# Mutating a nanobody against a Halomonas nitroreductase domain-containing protein

Target, a nitroreductase domain-containing protein from Halomonas: MHIHVLVRRVSELKHGVYEYEWNTHSLKLLDDKSPEGNLTGVGIGEQPWLEESAVVIALGANFDGPVKYFESQLPRGERGVRYVFMESGAAAQNAHLQATALGLGFVLVAGFDDAKAKNAFQFAPGFEPTALFCIGQRDD

Starting nanobody, numbered sequentially: QVQLQESGGGLVQAGGSLRLSCVASGRNFQLWVMVWFRQAPGKERKFVAAIWDKRTKYAESVKGRFTISRDNAKNTVHLQMNSLKPEDTAVYYCHSFDIVLMQFYWGKGTQVTVSS

The predicted pose of the binder on its target:
């Protein structure tokens, strides 16, 4: 499982697009350009939270071939393959319930243009976005 | 493995104040939702306060008396508890939600006792 994070407004964290590094448990900055408008046209229908949220988290998975699975099966991430197939729907639902119960603005987006989302979040070839989580909406 | 360590509990007279702290081991703390819960003897664990970035939420029973804050440089969340009442007596638990990994962690708790 690959995790990419678009940061717009989080104190003490530079805006940009990040990749989560499983081996160091850190965020690697991929692009520090302003993310305003970066998700234009990504959502299917009216989904203003894609542009208004403080953070958007994108999950990506490799569904195209067995060779790409080894990246999520590296010794530090071997369990990730099972979690990708089991967790994308269940994890999204659980995260939504917990964020709502705590009063934090949290929106799951499953209706998006795959190619535009892949490009905006800079997923490597062979990895496809499966879910987007919008957190901390503007007037929240 | 992420660990949460609470401190600052103790015995205090009604009307007094305490400041609880919770230190997290882990990366990307600035993205975590940090939460305080409390559990009185024989009762269910109940929400007290939460913080994400600069946003906060409080239980009605503590609003105006308790303040949650965070220090991301020290991986620490605080709960300032003022105007304490005997009904605030409980074990206070630090709880976290790592939004990047969608993982939940609990501390071991710290006892707060408010005497009449």

Every structure and every change in binding here is a computational prediction, not a measurement.

## Trial 1: I99N and V100P

Problem: In the binder's CDR3, Ile99 touches target Ile57 and Ile135, and Val100 touches target Tyr20. What do I99N and V100P do to this starting parent?

Solution: The modelled interface deteriorates sharply, leaving no reliable pose. Asparagine may suit these greasy neighbours badly, or proline may distort the loop.

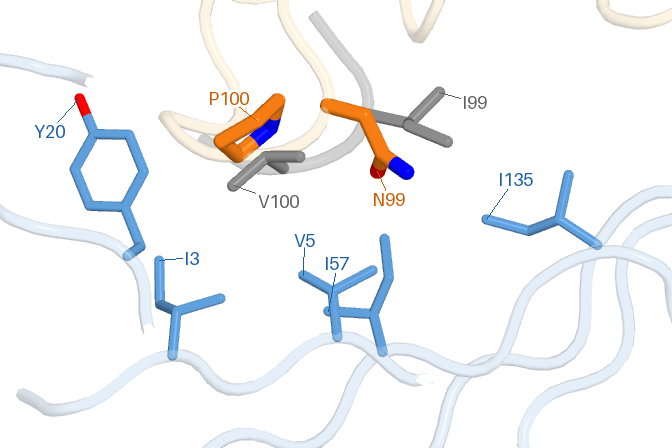
I99N and V100P overlaid on the parent's pose near target Tyr20, Ile57 and Ile135, with old side chains gray, new ones orange and target residues blue. In every panel, a dashed line is a polar contact in that particular model; the text counts only contacts that most of the models share.

## Trial 2: V100M and M102L

Problem: Val100 meets target Tyr20, and Met102 meets target Leu59 and Phe133. How do the hydrophobic swaps V100M and M102L fare?

Solution: The calculation strongly disfavors them and cannot place the binder confidently. Shape probably matters here as well as hydrophobicity.

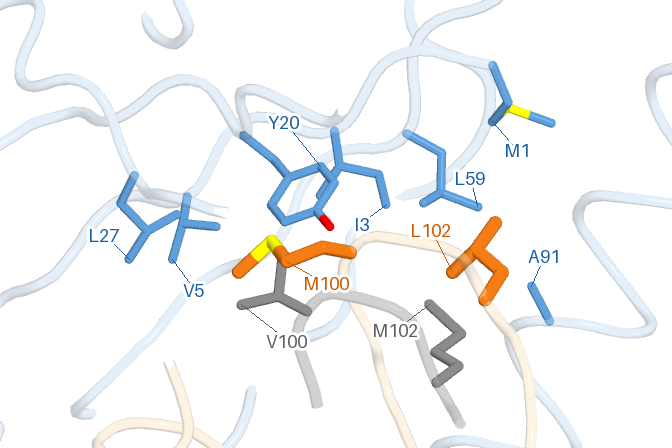
V100M and M102L near target Tyr20 and Leu59.

## Trial 3: I99F and L101G

Problem: Ile99 contacts target Ile57 and Ile135, while Leu101 contacts target Tyr20 and Trp22. What follows from I99F and L101G?

Solution: This is a poorer predicted binder. Phe99 leaves target Ile57 and reaches Ala95, Gln98, Ala99 and Leu104, while Gly101 only grazes the aromatic pair. Lost packing there may outweigh the gains.

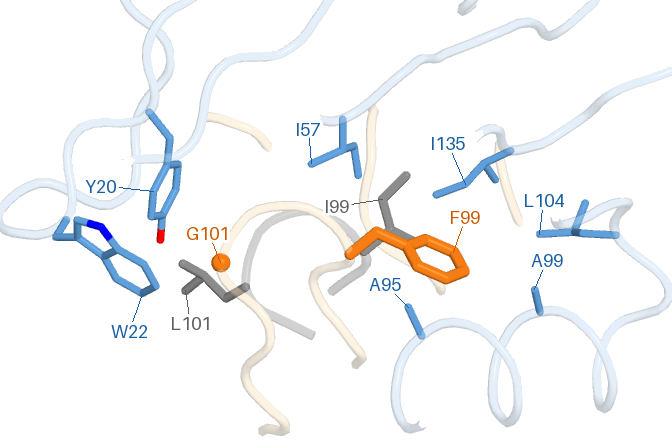
I99F and L101G near target Tyr20, Trp22 and Ile135.

## Trial 4: Q30F, V35I and K54Y

Problem: Gln30 in CDR1 touches target Leu13, Val35 has no steady partner, and Lys54 in CDR2 touches target Ser11. What do Q30F, V35I and K54Y bring?

Solution: The variant is heavily disfavored by the calculation. Its placement is uncertain, so contacts cannot explain why.

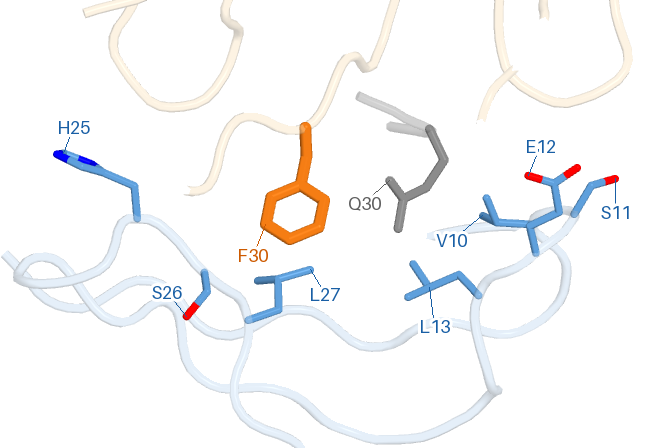
Q30F overlaid on the parent's pose near target Leu13.

## Trial 5: R55K and F97W

Problem: Arg55 in CDR2 forms a salt bridge with target Asp140, and Phe97 in CDR3 rests on target Ala95. How do R55K and F97W compare?

Solution: The modelled interface improves, and this becomes the parent. Lys55 gives up the salt bridge and touches target Gln137. Trp97 adds target Ala99 and Phe106, so its broader ring plausibly helps, though neither mutation is tested alone.

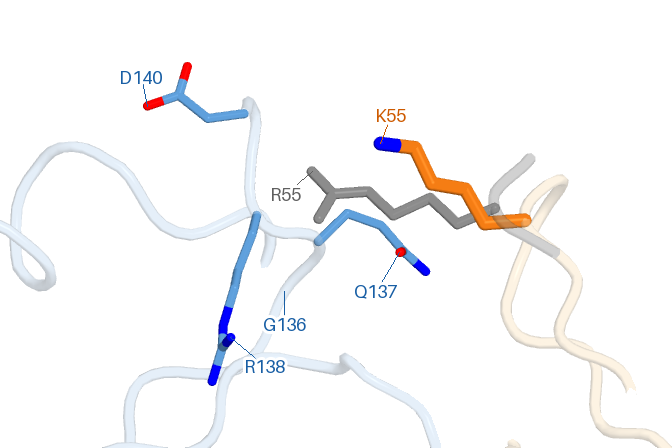
R55K near target Gln137 and Asp140.

## Trial 6: N28L, A50M and K57R

Problem: Asn28 in CDR1 touches target Leu27 and hydrogen-bonds to the His25 backbone. In CDR2, Ala50 and Lys57 touch target Leu102, and Lys57 bonds to target Ala101's backbone. What happens with N28L, A50M and K57R?

Solution: The result is a better predicted binder, and all three carry forward. Leu28 lies against target Tyr20, Ser26 and Leu27, Met50 reaches target Leu104, and Arg57 meets target Gly103. Added hydrophobic packing may repay the lost hydrogen bonds.

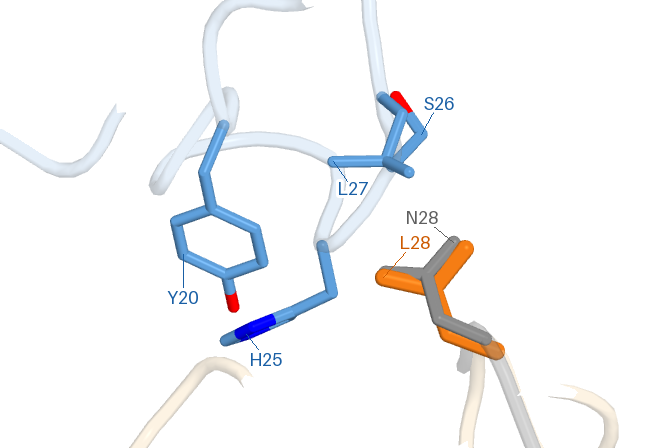
N28L near target Tyr20, Ser26 and Leu27.

## Trial 7: L28F, D53Y and K55R

Problem: Leu28 covers target Tyr20, Ser26 and Leu27. Asp53 in CDR2 hydrogen-bonds to target Ser11, and Lys55 now touches target Leu104 and Asp140. What comes of L28F, D53Y and K55R?

Solution: The calculation disfavors them by a wide margin. Phe28 adds target His25, Arg55 only brushes target Gln137, and Tyr53 loses the Ser11 bonds, which may be part of the cost.

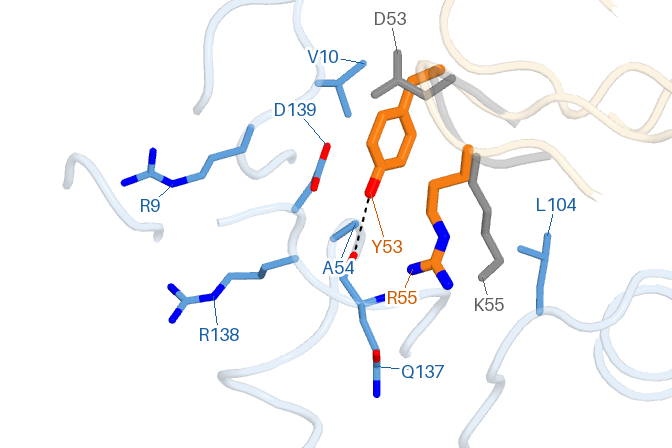
D53Y and K55R near target Val10, Gln137 and Asp139.

## Trial 8: L28F and D53E

Problem: Leu28 sits by target Tyr20 and Leu27, and Asp53 bonds to target Ser11. How does L28F fare with the charge-preserving D53E?

Solution: This is a much poorer predicted binder. Glu53 keeps the bonds and Phe28 again adds target His25, while binder Trp52 loses target Ala54. The contacts explain little, although both larger side chains could strain the fit.

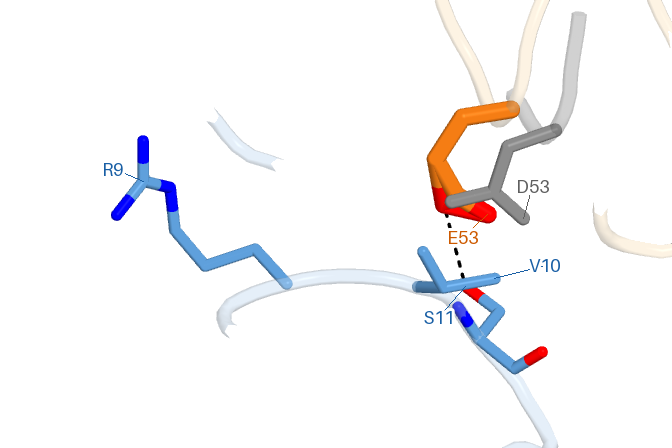
D53E near target Val10 and Ser11.

## Trial 9: L28S and V100A

Problem: Leu28 and Val100 both touch target Tyr20, and Val100 now also meets target Val5. What does shrinking them with L28S and V100A do?

Solution: The modelled interface deteriorates greatly. Ser28 keeps only target Leu27, and Ala100 makes just glancing contacts. Both withdraw from Tyr20, a likely reason.

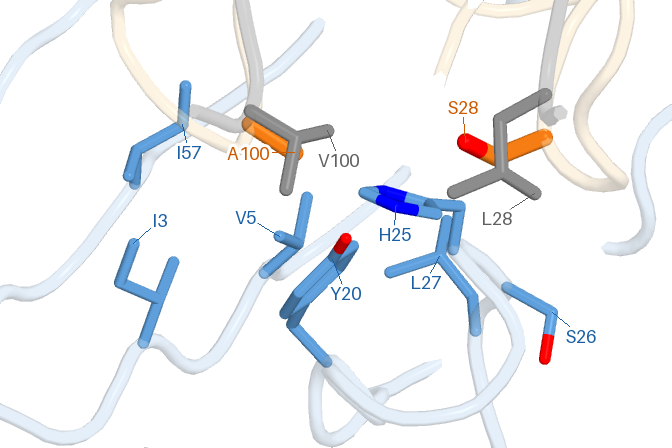
L28S and V100A near target Val5, Tyr20 and Leu27.

## Trial 10: L28P and L31H

Problem: In CDR1, Leu28 lies on target Tyr20, Ser26 and Leu27, and Leu31 on target Val10 and Leu13. What do L28P and L31H change?

Solution: They are strongly disfavored by the calculation, and no dependable pose emerges. Proline may bend the loop, and histidine may be too polar for its neighbours.

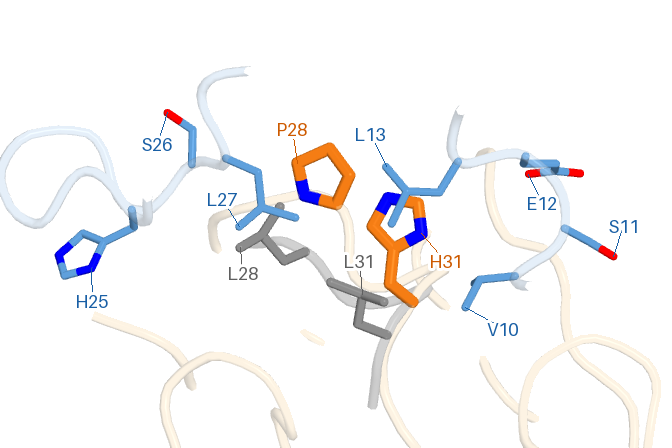
L28P and L31H near target Val10, Leu13 and Leu27.

## Trial 11: L101I and F104T

Problem: In CDR3, Leu101 touches target Tyr20 and Trp22, and Phe104 touches target Asn94 and Gln98. How do L101I and F104T fare?

Solution: The calculation favors the pair, making this the parent. Ile101 keeps both aromatic partners, Thr104 keeps Gln98, and binder Arg27 gains a bond to target Thr24's backbone. The loops may settle more comfortably, but the contacts offer no clear cause.

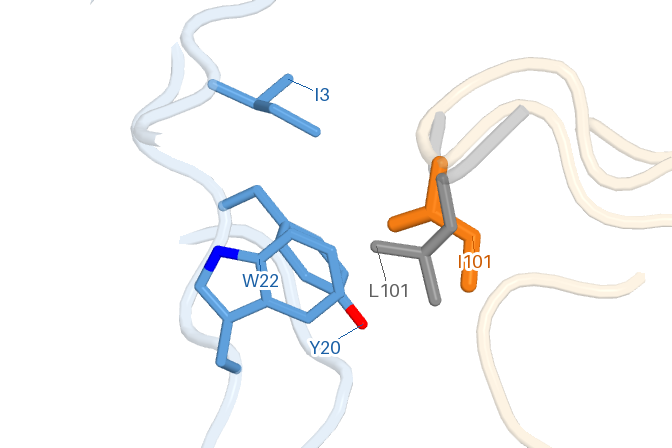
L101I near target Tyr20 and Trp22.

## Trial 12: K54D and R57K

Problem: Lys54 hardly reaches target Ser11, while Arg57 now hydrogen-bonds to the backbone of target Ala101 and Leu102. What follows from K54D and R57K?

Solution: The modelled interface deteriorates. Asp54 has no steady partner, and Lys57 still touches target Gly103 but loses the bonds. Arginine's branched tip probably spans these backbone oxygens better.

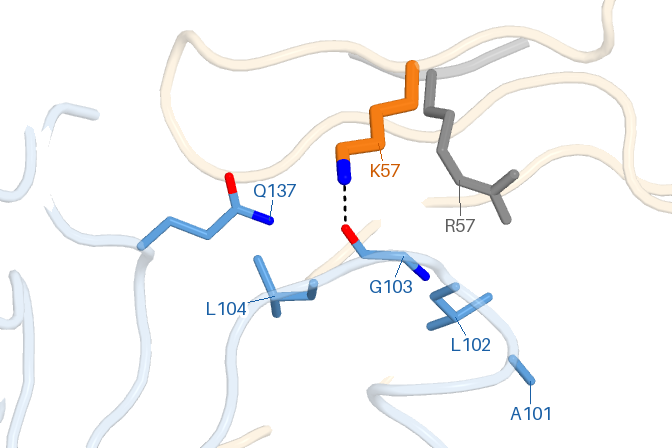
R57K near target Ala101, Leu102 and Gly103.

## Trial 13: L31N, R57P and I101P

Problem: Leu31 contacts target Val10 and Leu13, Arg57 bonds to the target backbone, and Ile101 contacts target Tyr20 and Trp22. What do L31N, R57P and I101P do?

Solution: A far poorer predicted binder results, with no trustworthy placement. Every CDR is altered, and the prolines may disturb their shapes.

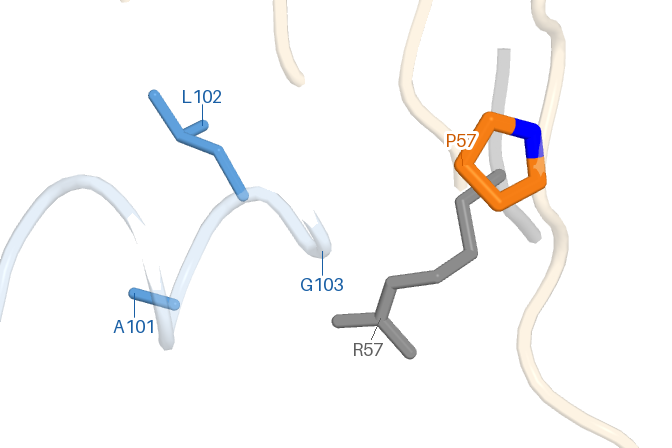
R57P near target Ala101, Leu102 and Gly103.

## Trial 14: R27N, V33I and V100T

Problem: In CDR1, Arg27 bonds to target Thr24 and Val33 touches target Leu102. Val100 meets target Val5 and Tyr20. How do R27N, V33I and V100T compare?

Solution: The calculation disfavors them. Asn27 adds a bond to target His25's backbone, but Ile33 only skims Leu102, Thr100 loses Tyr20, and binder Trp52 loses target Ala54 and Val55. Looser packing likely outweighs the new bond.

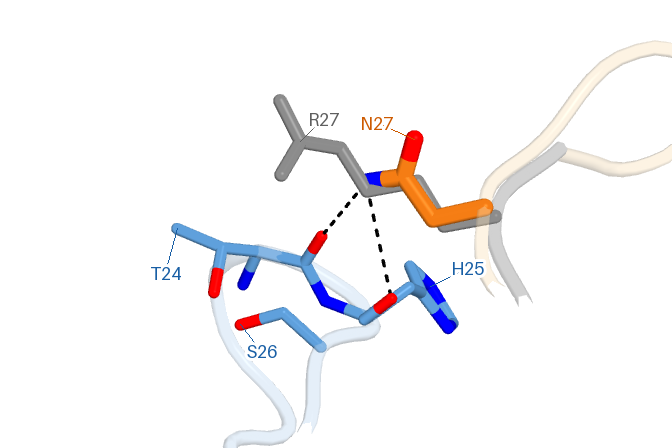
R27N near target Thr24 and His25.

## Trial 15: L28M and D53K

Problem: Leu28 rests by target Tyr20 and Leu27, and Asp53 bonds to target Ser11. What comes of L28M and the charge reversal D53K?

Solution: The modelled interface deteriorates severely, and the pose is unresolved. Lysine cannot accept hydrogen bonds as aspartate does, which may contribute.

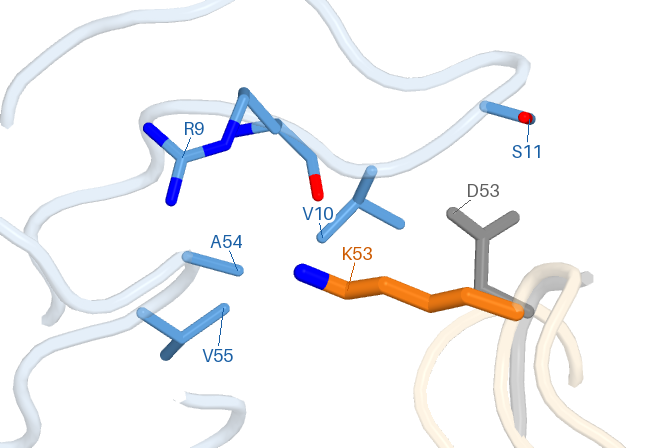
D53K overlaid on the parent's pose near target Arg9, Val10 and Ser11.

## Trial 16: H95A and V100W

Problem: In CDR3, His95 hydrogen-bonds to target Gln98, and Val100 touches target Val5 and Tyr20. What happens with H95A and V100W?

Solution: The pair is heavily disfavored by the calculation and yields no convincing pose. Alanine cannot make that bond, and tryptophan may overfill valine's space.

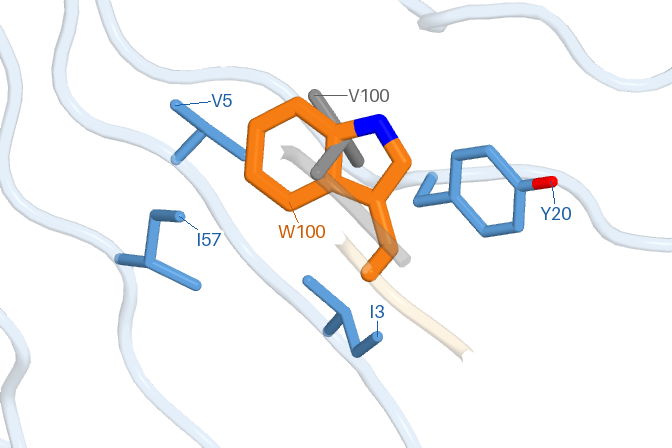
V100W near target Val5 and Tyr20.

## Trial 17: R27H, R57Y and M102Y

Problem: Arg27 and Arg57 bond to the target backbone, and Met102 now touches target Ala95 and Phe133. What do R27H, R57Y and M102Y bring?

Solution: This is a much poorer predicted binder. His27 loses its bond, Tyr57 has no steady contact, and Tyr102 shifts to target Ala91. Rigid rings seem unable to replace these flexible side chains.

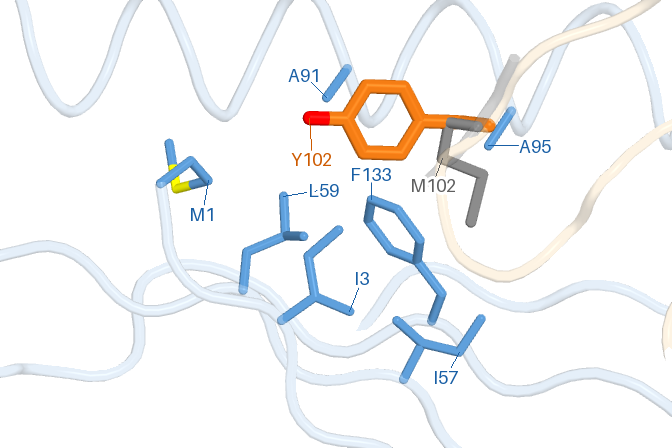
M102Y near target Ala91, Ala95 and Phe133.

## Trial 18: L28W and W52G

Problem: Leu28 touches target Tyr20, Ser26 and Leu27, while Trp52 in CDR2 spans target Ala54, Val55, Leu104, Ile135 and Gly136. How do L28W and W52G fare?

Solution: The calculation strongly disfavors them. Trp28 adds target His25, but Gly52 makes no steady contact, probably leaving a hydrophobic patch uncovered.

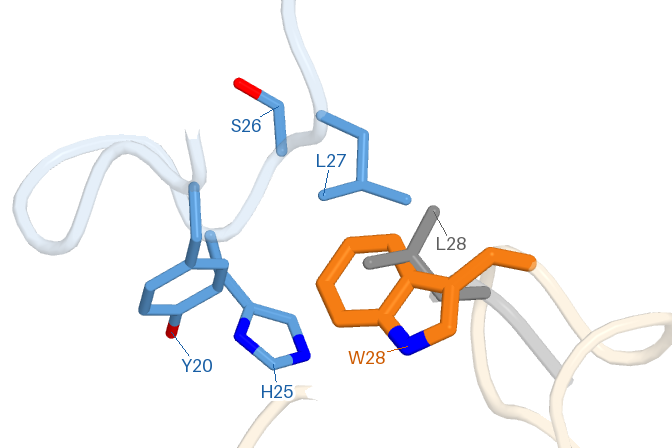
L28W near target Tyr20, His25 and Leu27.

## What the predictions favor

The best design comes from trial 11 and carries N28L, A50M, R55K, K57R, F97W, L101I and F104T. It is a far better predicted binder than the start, with a confidently modelled interface.

Final nanobody: QVQLQESGGGLVQAGGSLRLSCVASGRLFQLWVMVWFRQAPGKERKFVAMIWDKKTRYAESVKGRFTISRDNAKNTVHLQMNSLKPEDTAVYYCHSWDIVIMQTYWGKGTQVTVSS

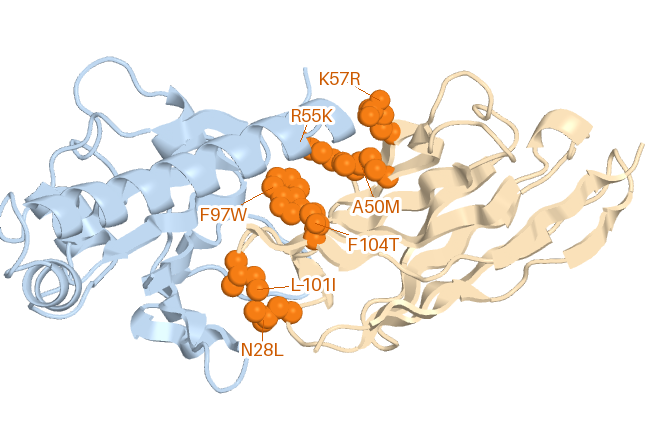
The final complex, with the target pale blue, the binder pale orange and mutated side chains as orange spheres.

Because mutations come in groups, single-position preferences remain inferences. The predictions favor aliphatic side chains at binder positions 28, 100 and 101 around target Tyr20, at 31 against target Val10 and Leu13, and at 99 against target Ile135. They favor tryptophan at 52 and 97 and methionine at 50 around target Leu104, and methionine at 102 beside target Phe133.

The favored polar anchors are binder Asp53 to target Ser11, binder His95 to target Gln98, and binder Arg27 and Arg57 to the target backbone. The salt bridge to target Asp140 appears dispensable.

The calculations argue against loop prolines, glycine or polar residues at hydrophobic contacts, and aromatic rings at binder positions 28, 100 and 102. This target appears to reward close-fitting hydrophobic side chains with their neighbouring hydrogen bonds intact.